Edits to an antibody Fv designed against rabbit 15 kDa protein A

The target was 15 kDa protein A from the rabbit, Oryctolagus cuniculus. Its site combined one face of a helix, two hydrophobic strand residues and neighbouring loops, one of which ran from hydrophobic into charged residues.

Target sequence: IPRRRLRYEEVVAQALQFYNEGQQGQPLFRLLEATPPPSLNSKSRIPLNFRIKETVCIFTLDRQPGNCAFREGGEERICRGAFVRRRWVRALTLRCDRDQRRQPEFPRVTRPAGPTA

Starting design: VH: EVQLLESGGGLVQPGGSLRLSCAASGFISSNLPMSWVRQAPGKGLEWVSSITGILGFTYYADSVKGRFTISRDNSKNTLYLQMNSLRAEDTAVYYCARAVDENDKKNKNAMVWGQGTTVTVSS VL: QAVLTQPASLSASPGASASLTCTLRSGINVGRFTIYWYQQKPGSPPQYLLRYFSDSDKQQGSGVPSRFSGSKDASANAGILLISGLQSEDEADYYCMIYHNREFVFGGGTKLTVL

Here is the predicted structure of the unmutated complex.
């Protein structure tokens, strides 16, 4: 029987770190807002819903995203997924898509990059 | 100042097991990865394994997958490496290494290393 | 097919400069990675020197003299550790490292001899 309960904020921070680690050479993203699930009944599966925004920094091992200023006009993304922790299995699924509600005032020339799985 | 102290090394026969420990003193951040890196006699550095954050995602070099298990006890500020089915090529000094938060006022280091513990696998 | 390649040895005179290279494998672009550098003296653990991504994103390790600096040579696909004003205490093994595919990848190391 599991005795330890993960706080949602901790799970989101680790999910964001996992996302940024996959963005080598691209801007580091920083948390804007995390939306906890409406009901918390399971310790083994935690649904994820949070928003992130592009910063002026690049990923490094020691970097703390909170020290990085948001880029003016930077891209915002909505992240959805889940963290699963069972006896012998840990898994994270995460998809972050460009936030269409917050598009830049002028259209970009390039195609939006999709998140990787 | 952060200090890391490894222990648990020794002489063991092929096929044997050892458990390494790395005690951390001073500042600890549960969000940053902790790692094992080894160095065979006269050879270079080889990353062995890492564990990240509170979620405990673990990563292993191909050379140790299935034989070694990294774990972390945040309540004791201690990192472990369980080594099973040991082979002669596992003979090395094993270093504990920890990423350091850039907000640490005393340590502008990407990584802090312990002094190492020696594992010898000899038939 | 090593991910990072370093020359095995390098010699230079006191007061001169040494340029230590860390070449990334074809298909892995140095421009996308922060290059970490470590110094190791005999009988001691490695010690962090510095990291370099670009002139605007770099860090000198605590207590590391300013005569150590990092750069990149994009045409050679390599990170570079420059040591100017060489001193006898700079004789050591030097390793580069990148964080790639969630793994720490080290070069084979360069033994620097100061003659």
């Amino acid at each position: 029987i599991p005795r330890r309960r993960l706080r949602y904020e901790e799970v989101v921070a680790q999910a964001l770190q996992f996302y940024n680690e996959g963005q080598q050479g691209q801007p580091l993203f920083r948390l804007l807002e995390a939306t906890p699930p409406p009901s918390l009944n399971s310790k083994s599966r935690i649904p994820l819903n949070f928003r992130i925004k592009e910063t002026v920094c690049i990923f490094t091992l020691d970097r703390q995203p909170g020290n990085c200023a948001f880029r003016e006009g930077g891209e915002e993304r909505i992240c959805r997924g889940a963290f699963v922790r069972r006896r012998w299995v840990r898994a994270l699924t995460l998809r972050c898509d460009r936030d269409q509600r917050r598009q830049p005032e002028f259209p970009r020339v390039t195609r939006p990059a999709g998140p990787t799985a | 100042e952060v200090q890391l102290l490894e222990s648990g090394g020794g002489l063991v026969q092929p096929g044997g097991s050892l458990r390494l420990s790395c005690a951390a003193s001073g500042f600890i951040s549960s969000n940053l990865p902790m790692s094992w890196v080894r160095q065979a006699p006269g050879k270079g550095l080889e990353w062995v394994s890492s564990i990240t954050g509170i979620l405990g995602f673990t990563y292993y070099a191909d050379s140790v997958k299935g034989r070694f298990t990294i774990s972390r006890d945040n309540s004791k500020n201690t990192l472990y490496l369980q080594m099973n089915s040991l082979r002669a090529e596992d003979t090395a000094v094993y270093y504990c290494a920890r990423a350091v938060d850039e907000n640490d006022k005393k340590n502008k280091n990407a990584m802090v290393w312990g002094q190492g513990t020696t594992v010898t696998v000899s038939s | 097919q090593a991910v990072l390649t370093q020359p095995a040895s390098l010699s230079a005179s006191p007061g001169a400069s040494a340029s230590l290279t860390c070449t990334l494998r074809s298909g892995i672009n140095v421009g996308r990675f922060t290059i970490y550098w470590y110094q190791q003296k005999p009988g001691s653990p490695p010690q962090y020197l510095l990291r370099y991504f670009s002139d605007s994103d770099k860090q000198q390790g605590s207590g590391v003299p300013s005569r150590f600096s990092g750069s990149k040579d994009a045409s050679a696909n390599a990170g570079i550790l420059l040591i100017s004003g060489l001193q006898s205490e700079d004789e050591a093994d030097y390793y580069c490292m990148i964080y790639h595919n969630r793994e720490f990848v080290f070069g084979g190391g360069t033994k620097l001899t100061v003659l």

Binder residues carry the prefix H: (heavy chain) or L: (light chain), and target residues carry none. Numbering is sequential along each chain and follows no antibody scheme. Every structure and binding effect described here was predicted by computation, not measured.

Trial 1. In this model, H:I54V + L:R102Y appeared to leave binding no better or worse than in the starting design. The shorter H:Val54 exchanged packing on Glu10 for packing and a backbone hydrogen bond at Gln14. L:Tyr102 kept the arginine's contacts with Phe18 and also lay against Glu21 and Gly22. The starting design remained the running best.

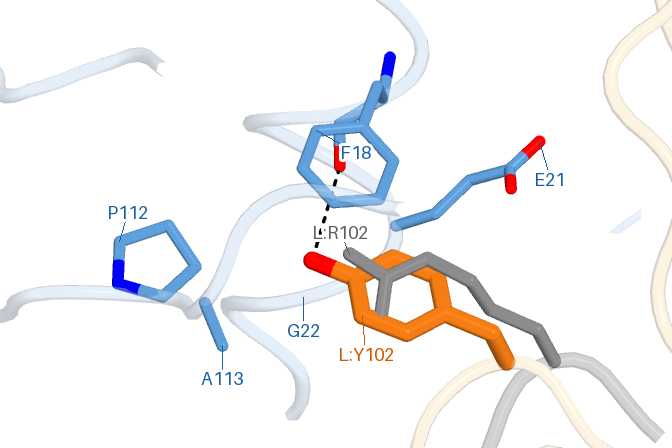
L:R102Y near Phe18, Glu21 and Gly22, with the old side chain gray, the new one orange and target residues blue. Dashes in these pictures mark polar contacts in a single prediction; a bond that most other predictions lack is treated as absent in the text.

Trial 2. From what the model said, H:N31H + H:L32Q likely had no effect on binding. H:His31 formed a hydrogen bond to Glu10, whereas the asparagine had only grazed the helix, and H:Gln32 stayed marginal. Elsewhere, H:Ile54 left Glu10 and H:Asp101 left Gln64, which may have offset the new bond. Neither edit was kept.

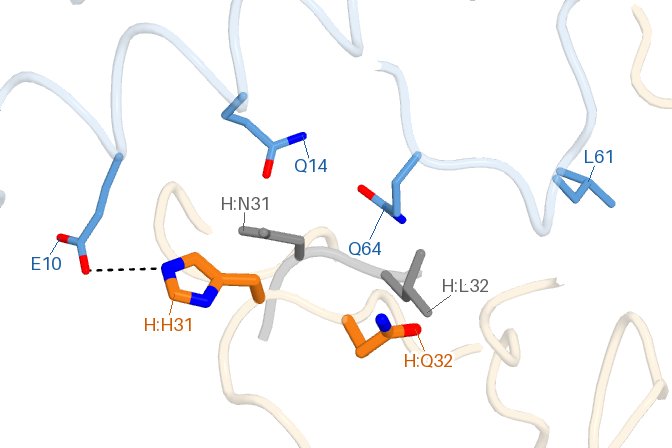
H:N31H + H:L32Q with Glu10, Gln14, Leu61 and Gln64.

Trial 3. The predicted binding call for H:T52G + H:V100N was no change. Glycine removed a faint contact with Gln14, and H:Asn100, like the valine, only skimmed the loop around Asp62. Neither original side chain had been much engaged, which probably explained the tolerance. The running best stood.

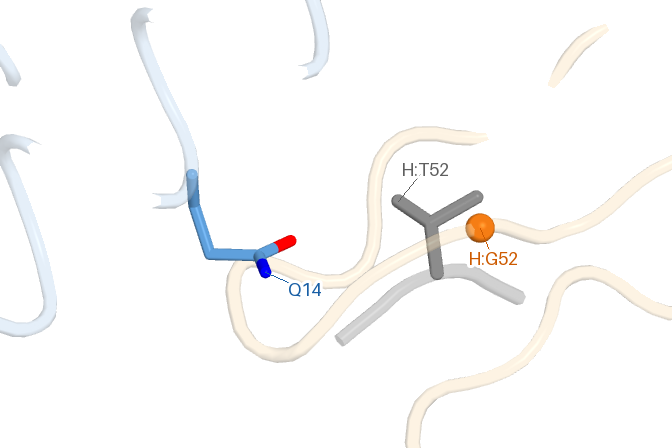
H:T52G with Gln14.

Trial 4. As modelled, H:N103S + L:F53Y appeared to make the Fv better at binding the target. The shorter H:Ser103 gave up the asparagine's hydrogen bond to Asn67, and L:Tyr53 rested on Ile58 as the phenylalanine had. L:Arg51 gained packing on Asp62, while H:Asp101 and H:Glu102 lost hydrogen bonds to Gln64. These contacts did not readily explain the gain. Both edits entered the running best.

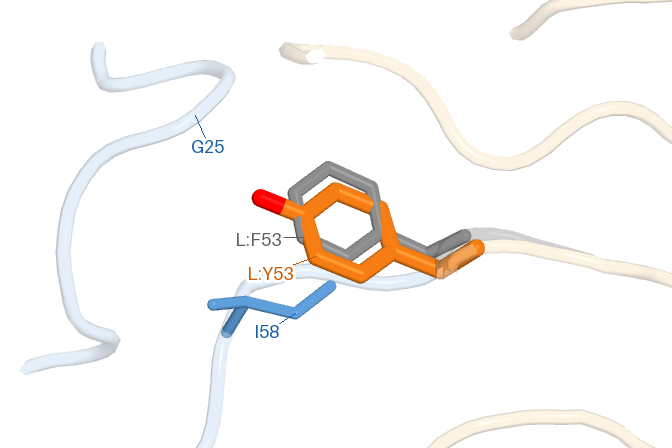
L:F53Y with Gly25 and Ile58.

Trial 5. According to the model, H:N31T + H:S103N likely diminished binding. H:Thr31 only brushed Gln14 and Gln17. The restored H:Asn103 again bonded to Asn67 and H:Asp101 returned to Gln64, but L:Arg51 lost its packing on Asp62. Extra hydrogen bonds thus did not guarantee a better design, and the pair was dropped.

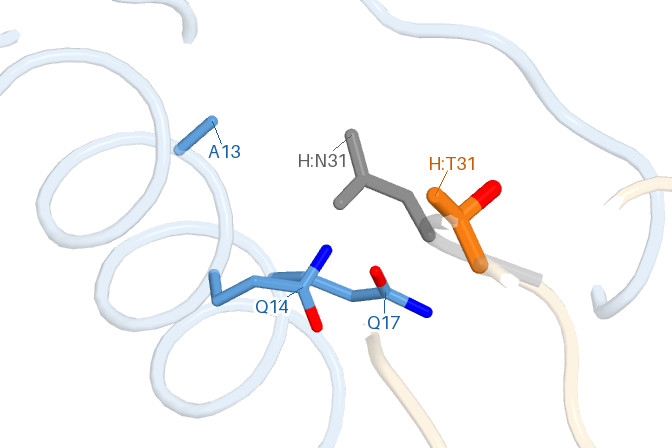
H:N31T with Ala13, Gln14 and Gln17.

Trial 6. The computed call for H:N31T alone was a probable loss of binding. H:Thr31 made a backbone hydrogen bond to Gln17, and the light chain gained bonds to Asp62 and Gln24. However, H:Leu55 no longer packed against Val11, nor L:Arg51 against Asp62. Exposed hydrogen bonds compete with water and may not have repaid that packing. The edit was set aside.

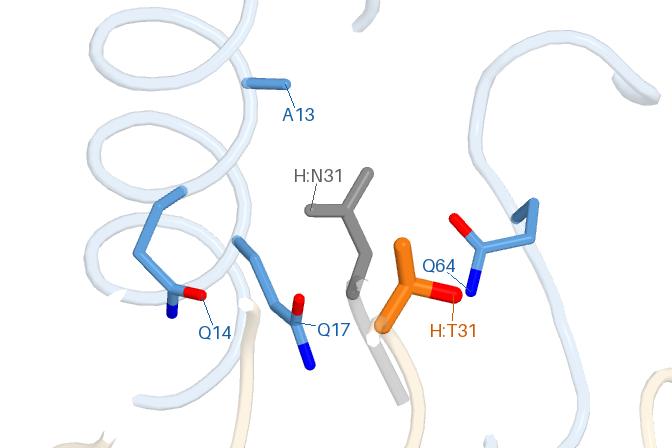
H:N31T with Ala13, Gln14, Gln17 and Gln64.

Trial 7. In this model, L:Y36M + L:R51Q appeared to leave the Fv far worse at binding. L:Tyr36 had packed against Leu61 and hydrogen-bonded to its backbone, whereas methionine, lacking both ring and hydroxyl, scarcely reached it. The neutral L:Gln51 lost the arginine's salt bridge and packing with Asp62. The pose shifted, and H:Glu102 lost its backbone pairing with Asp62. Releasing two adjacent holds on one loop plausibly caused the large loss. Both edits were discarded.

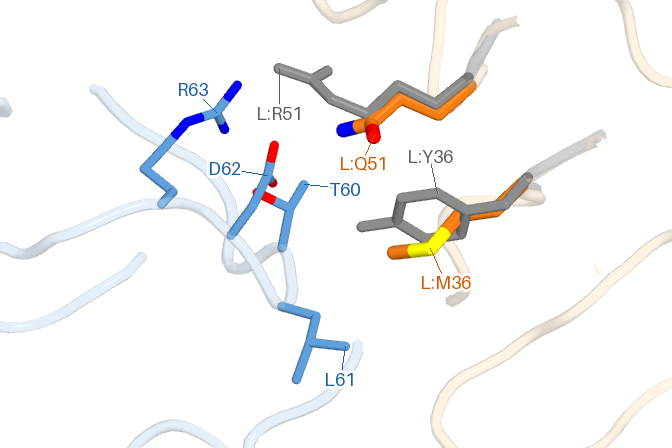
L:Y36M + L:R51Q with Thr60, Leu61, Asp62 and Arg63.

Trial 8. The model indicated that H:L32Q + L:Y36I likely had no effect on binding. L:Ile36 lost both of the tyrosine's contacts with Leu61, but H:Met111 packed there, perhaps compensating, and H:Gln32 lay loosely along the loop. This tolerance suggested that losing L:Arg51 had mattered more in trial 7, although that edit was never tested alone. The running best was unchanged.

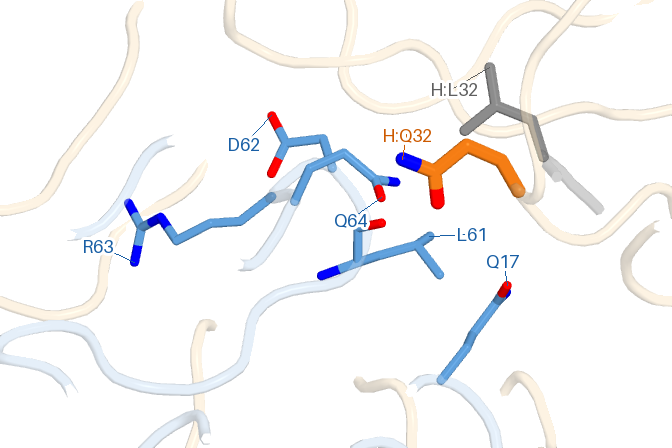
H:L32Q with Gln17 and Leu61 through Gln64.

Trial 9. The predicted binding call for L:F33E + L:R102V was no change. L:Glu33 largely withdrew from Gln24, and the small L:Val102 lost the arginine's contacts with Phe18 and its salt bridge to Glu21. New heavy-chain contacts, including a backbone hydrogen bond from H:Gly56 to Arg90, may have compensated, or the lost contacts may have contributed little. Neither edit was retained.

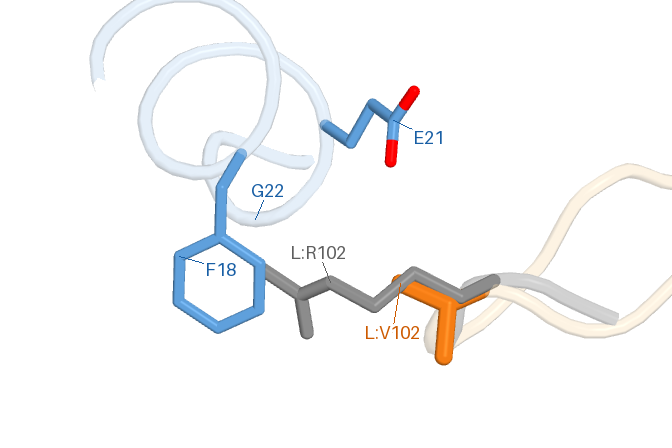
L:R102V with Phe18, Glu21 and Gly22.

Trial 10. In the model, the reversion H:S103N appeared to make binding worse. Asparagine regained its hydrogen bond to Asn67, but contacts rearranged elsewhere: H:Ile54 lost its hold on Glu10 and Gln14, and H:Leu55 traded Phe83 for Glu10. This single edit showed that serine was preferred here, possibly because engaging Asn67 compromised the fit at the helix. H:Ser103 stayed.

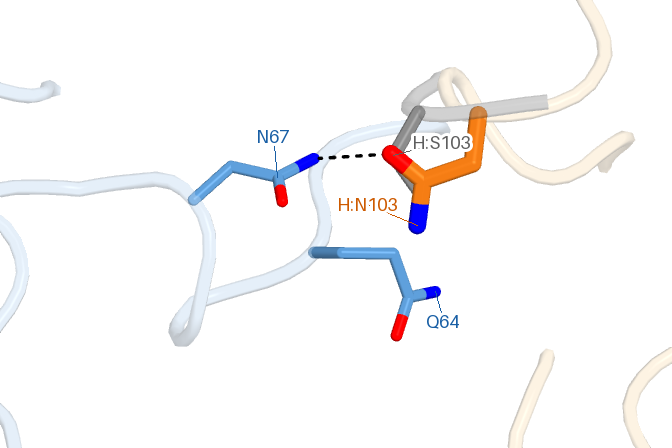
H:S103N with Gln64 and Asn67.

Trial 11. From what the model said, H:I54F + L:F33L probably diminished binding, though with some doubt. H:Phe54 kept the isoleucine's contacts and extended to Arg4 and Leu6, while L:Leu33 still lay against Gln24. The contacts offered no clear reason for a loss, and neither edit was carried forward.

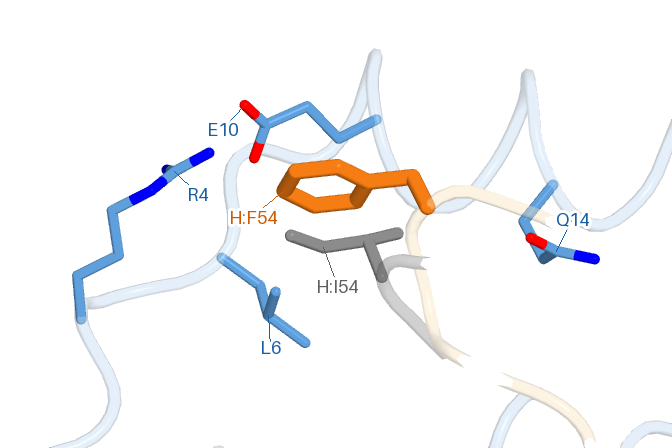
H:I54F with Arg4, Leu6, Glu10 and Gln14.

Trial 12. The computed binding call for L:R32G + L:D57N was no change. L:Gly32 lost the backbone pairing with Gly25, and the uncharged L:Asn57 replaced a salt bridge to Arg63 with packing on Ile58. H:Asn31 meanwhile gained hydrogen bonds and packing at Gln14, which may have balanced the losses. The running best stood.

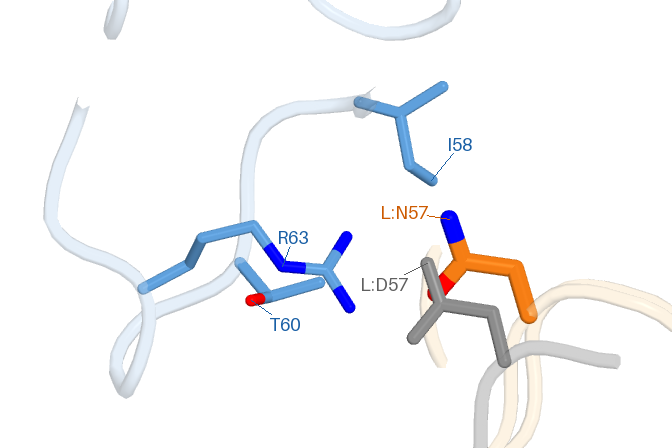
L:D57N with Ile58, Thr60 and Arg63.

Trial 13. As modelled, the reversion L:Y53F appeared to leave binding no better or worse. Either ring covered the hydrophobic Ile58, so the hydroxyl seemed dispensable. Together with trial 10, this pointed to H:N103S as the source of the gain in trial 4. L:Tyr53 remained in place.

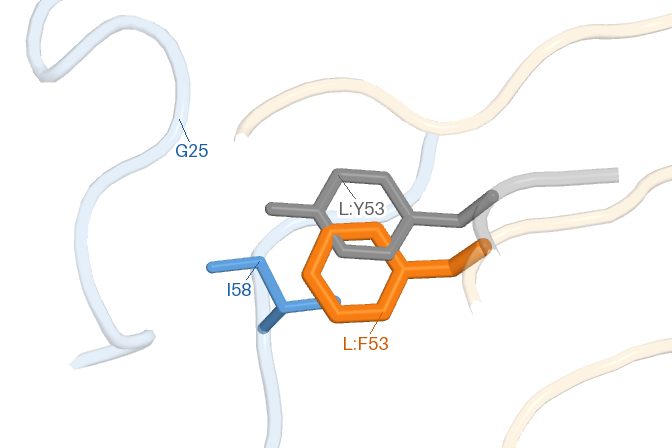
L:Y53F with Gly25 and Ile58.

Trial 14. According to the model, L:R32K likely enhanced binding slightly. Lysine preserved the positive charge, the packing on Gly25 and the backbone pairing with it. Because these contacts were unchanged, the benefit may have been indirect: H:Leu55 gained packing on Glu10, and H:Asp101 a hydrogen bond to Gln64. The edit joined the running best.

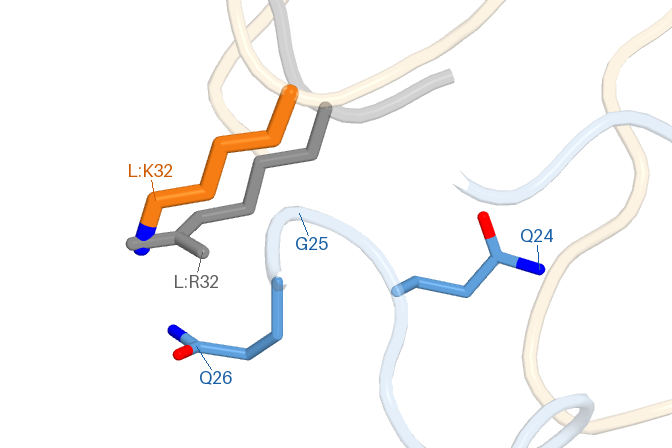
L:R32K with Gln24, Gly25 and Gln26.

Trial 15. The predicted binding call for H:L32N + H:G53T was no change. In the running best, H:Leu32 now packed against Asp62 and Gln64, and asparagine replaced this with a hydrogen bond to Gln64. H:Thr53 hardly met the target. Neighbouring residues gained contacts with Gln14 while H:Asn31 lost its bonds to Gln17 and Gln64, apparently an even exchange. The pair was not kept.

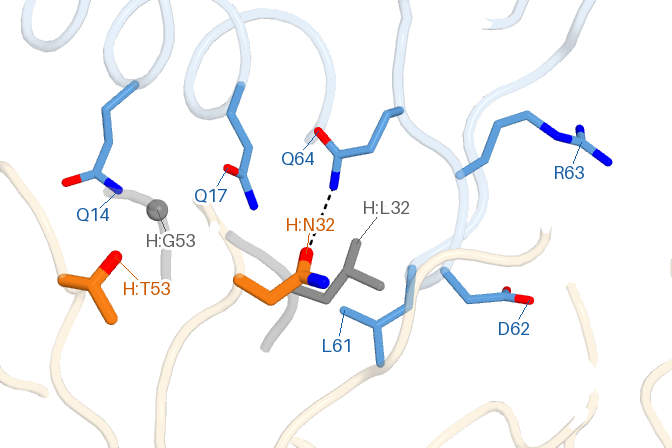
H:L32N + H:G53T with Gln14, Gln17, Asp62 and Gln64.

Trial 16. In this model, H:N31T + H:T52N appeared to leave the Fv better at binding. H:Thr31 maintained the bonds to Gln17 and Gln64. H:Asn52 kept the backbone bond to Gln14 and added a hydrogen bond to Glu21, whose carboxylate is a natural partner for an amide that reaches further than threonine's hydroxyl. H:Phe57 also gained packing on Phe18. Since H:N31T alone had probably hurt an earlier design, H:T52N seemed the likelier contributor, but it was not isolated. Both edits were carried forward.

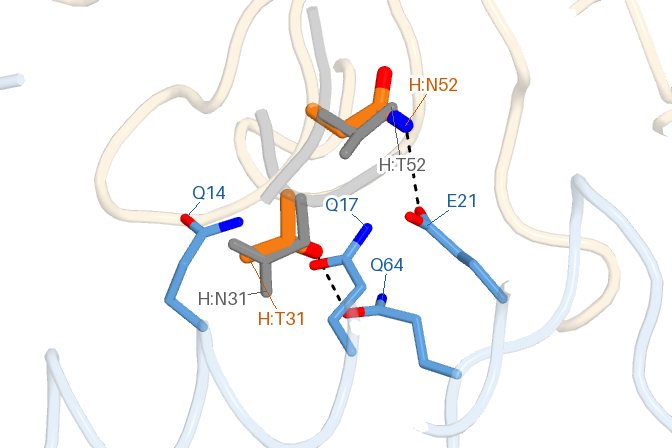
H:N31T + H:T52N with Gln14, Gln17, Glu21 and Gln64.

Trial 17. The model indicated that H:L32F + H:I54W likely diminished binding. H:Phe32 added packing on Leu61, and H:Trp54 added a hydrogen bond to Glu10. However, H:Asn52 and H:Gly56 lost their backbone bonds to Gln14, and H:Leu55 came away from Glu10. The bulkier rings may have disturbed the seating of CDR-H2 on the helix. Both edits were dropped.

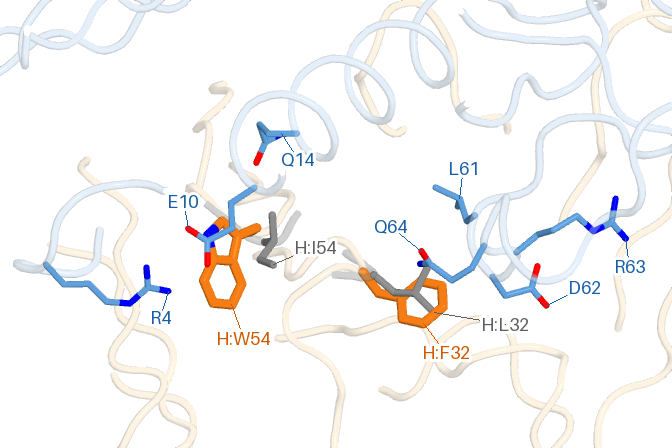
H:L32F + H:I54W with Glu10, Gln14, Leu61, Asp62 and Gln64.

Trial 18. The computed binding call for H:S103G was no change. Serine had only grazed Asn67, and glycine made no lasting contact. Serine's advantage therefore seemed to come from the removal of asparagine more than from its own hydroxyl. H:Ser103 was retained.

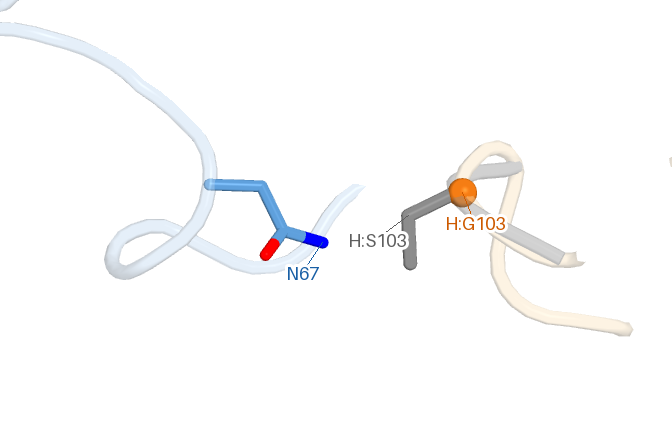
H:S103G with Asn67.

The best design overall came from trial 16 and carried H:N31T + H:T52N + H:N103S + L:R32K + L:F53Y. It was predicted to bind far better than the starting design, and its interface was modelled with confidence.

Final design: VH: EVQLLESGGGLVQPGGSLRLSCAASGFISSTLPMSWVRQAPGKGLEWVSSINGILGFTYYADSVKGRFTISRDNSKNTLYLQMNSLRAEDTAVYYCARAVDESDKKNKNAMVWGQGTTVTVSS VL: QAVLTQPASLSASPGASASLTCTLRSGINVGKFTIYWYQQKPGSPPQYLLRYYSDSDKQQGSGVPSRFSGSKDASANAGILLISGLQSEDEADYYCMIYHNREFVFGGGTKLTVL

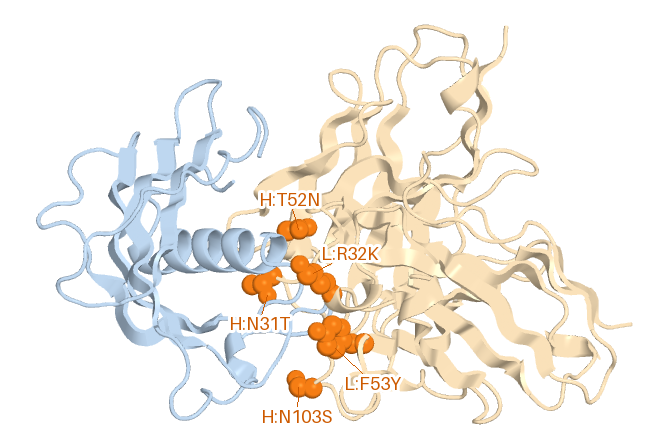
The whole final complex, with the target pale blue, the binder pale orange and side chains that differ from the start as orange spheres.

At the target's helix, the predictions favored a closely seated CDR-H2, with backbone hydrogen bonds to Gln14 from H:Asn52, H:Ile54, H:Leu55 and H:Gly56. The aliphatic H:Ile54 and H:Leu55 covered the surface around Glu10, and the aromatic H:Phe57 met Phe18, Phe83 and Leu92. An amide at H:52 that reached Glu21 was favored in combination with H:Thr31.

Along the loop from Ile58 to Gln64, the favored design placed an aromatic ring at L:53 on Ile58 and gathered L:Tyr36, L:Tyr99 and L:Phe104 around Leu61. It also matched charges, with L:Arg51 opposite Asp62 and H:Glu102 opposite Arg63. Several interface residues, including H:Leu55, H:Phe57, H:Glu102, L:Tyr99 and L:Phe104, were never edited, so their roles rested on modelled contacts alone. At the edges of the site, the predictions preferred serine or glycine at H:103 and, slightly, lysine over arginine at L:32.

The predictions disfavored asparagine at H:103 and, most strongly, the joint replacement of L:Tyr36 and L:Arg51. Large aromatics at H:54 also seemed best avoided, although they were tested only alongside other edits. Overall, a close fit to both helix and loop appeared to count for more than additional contacts.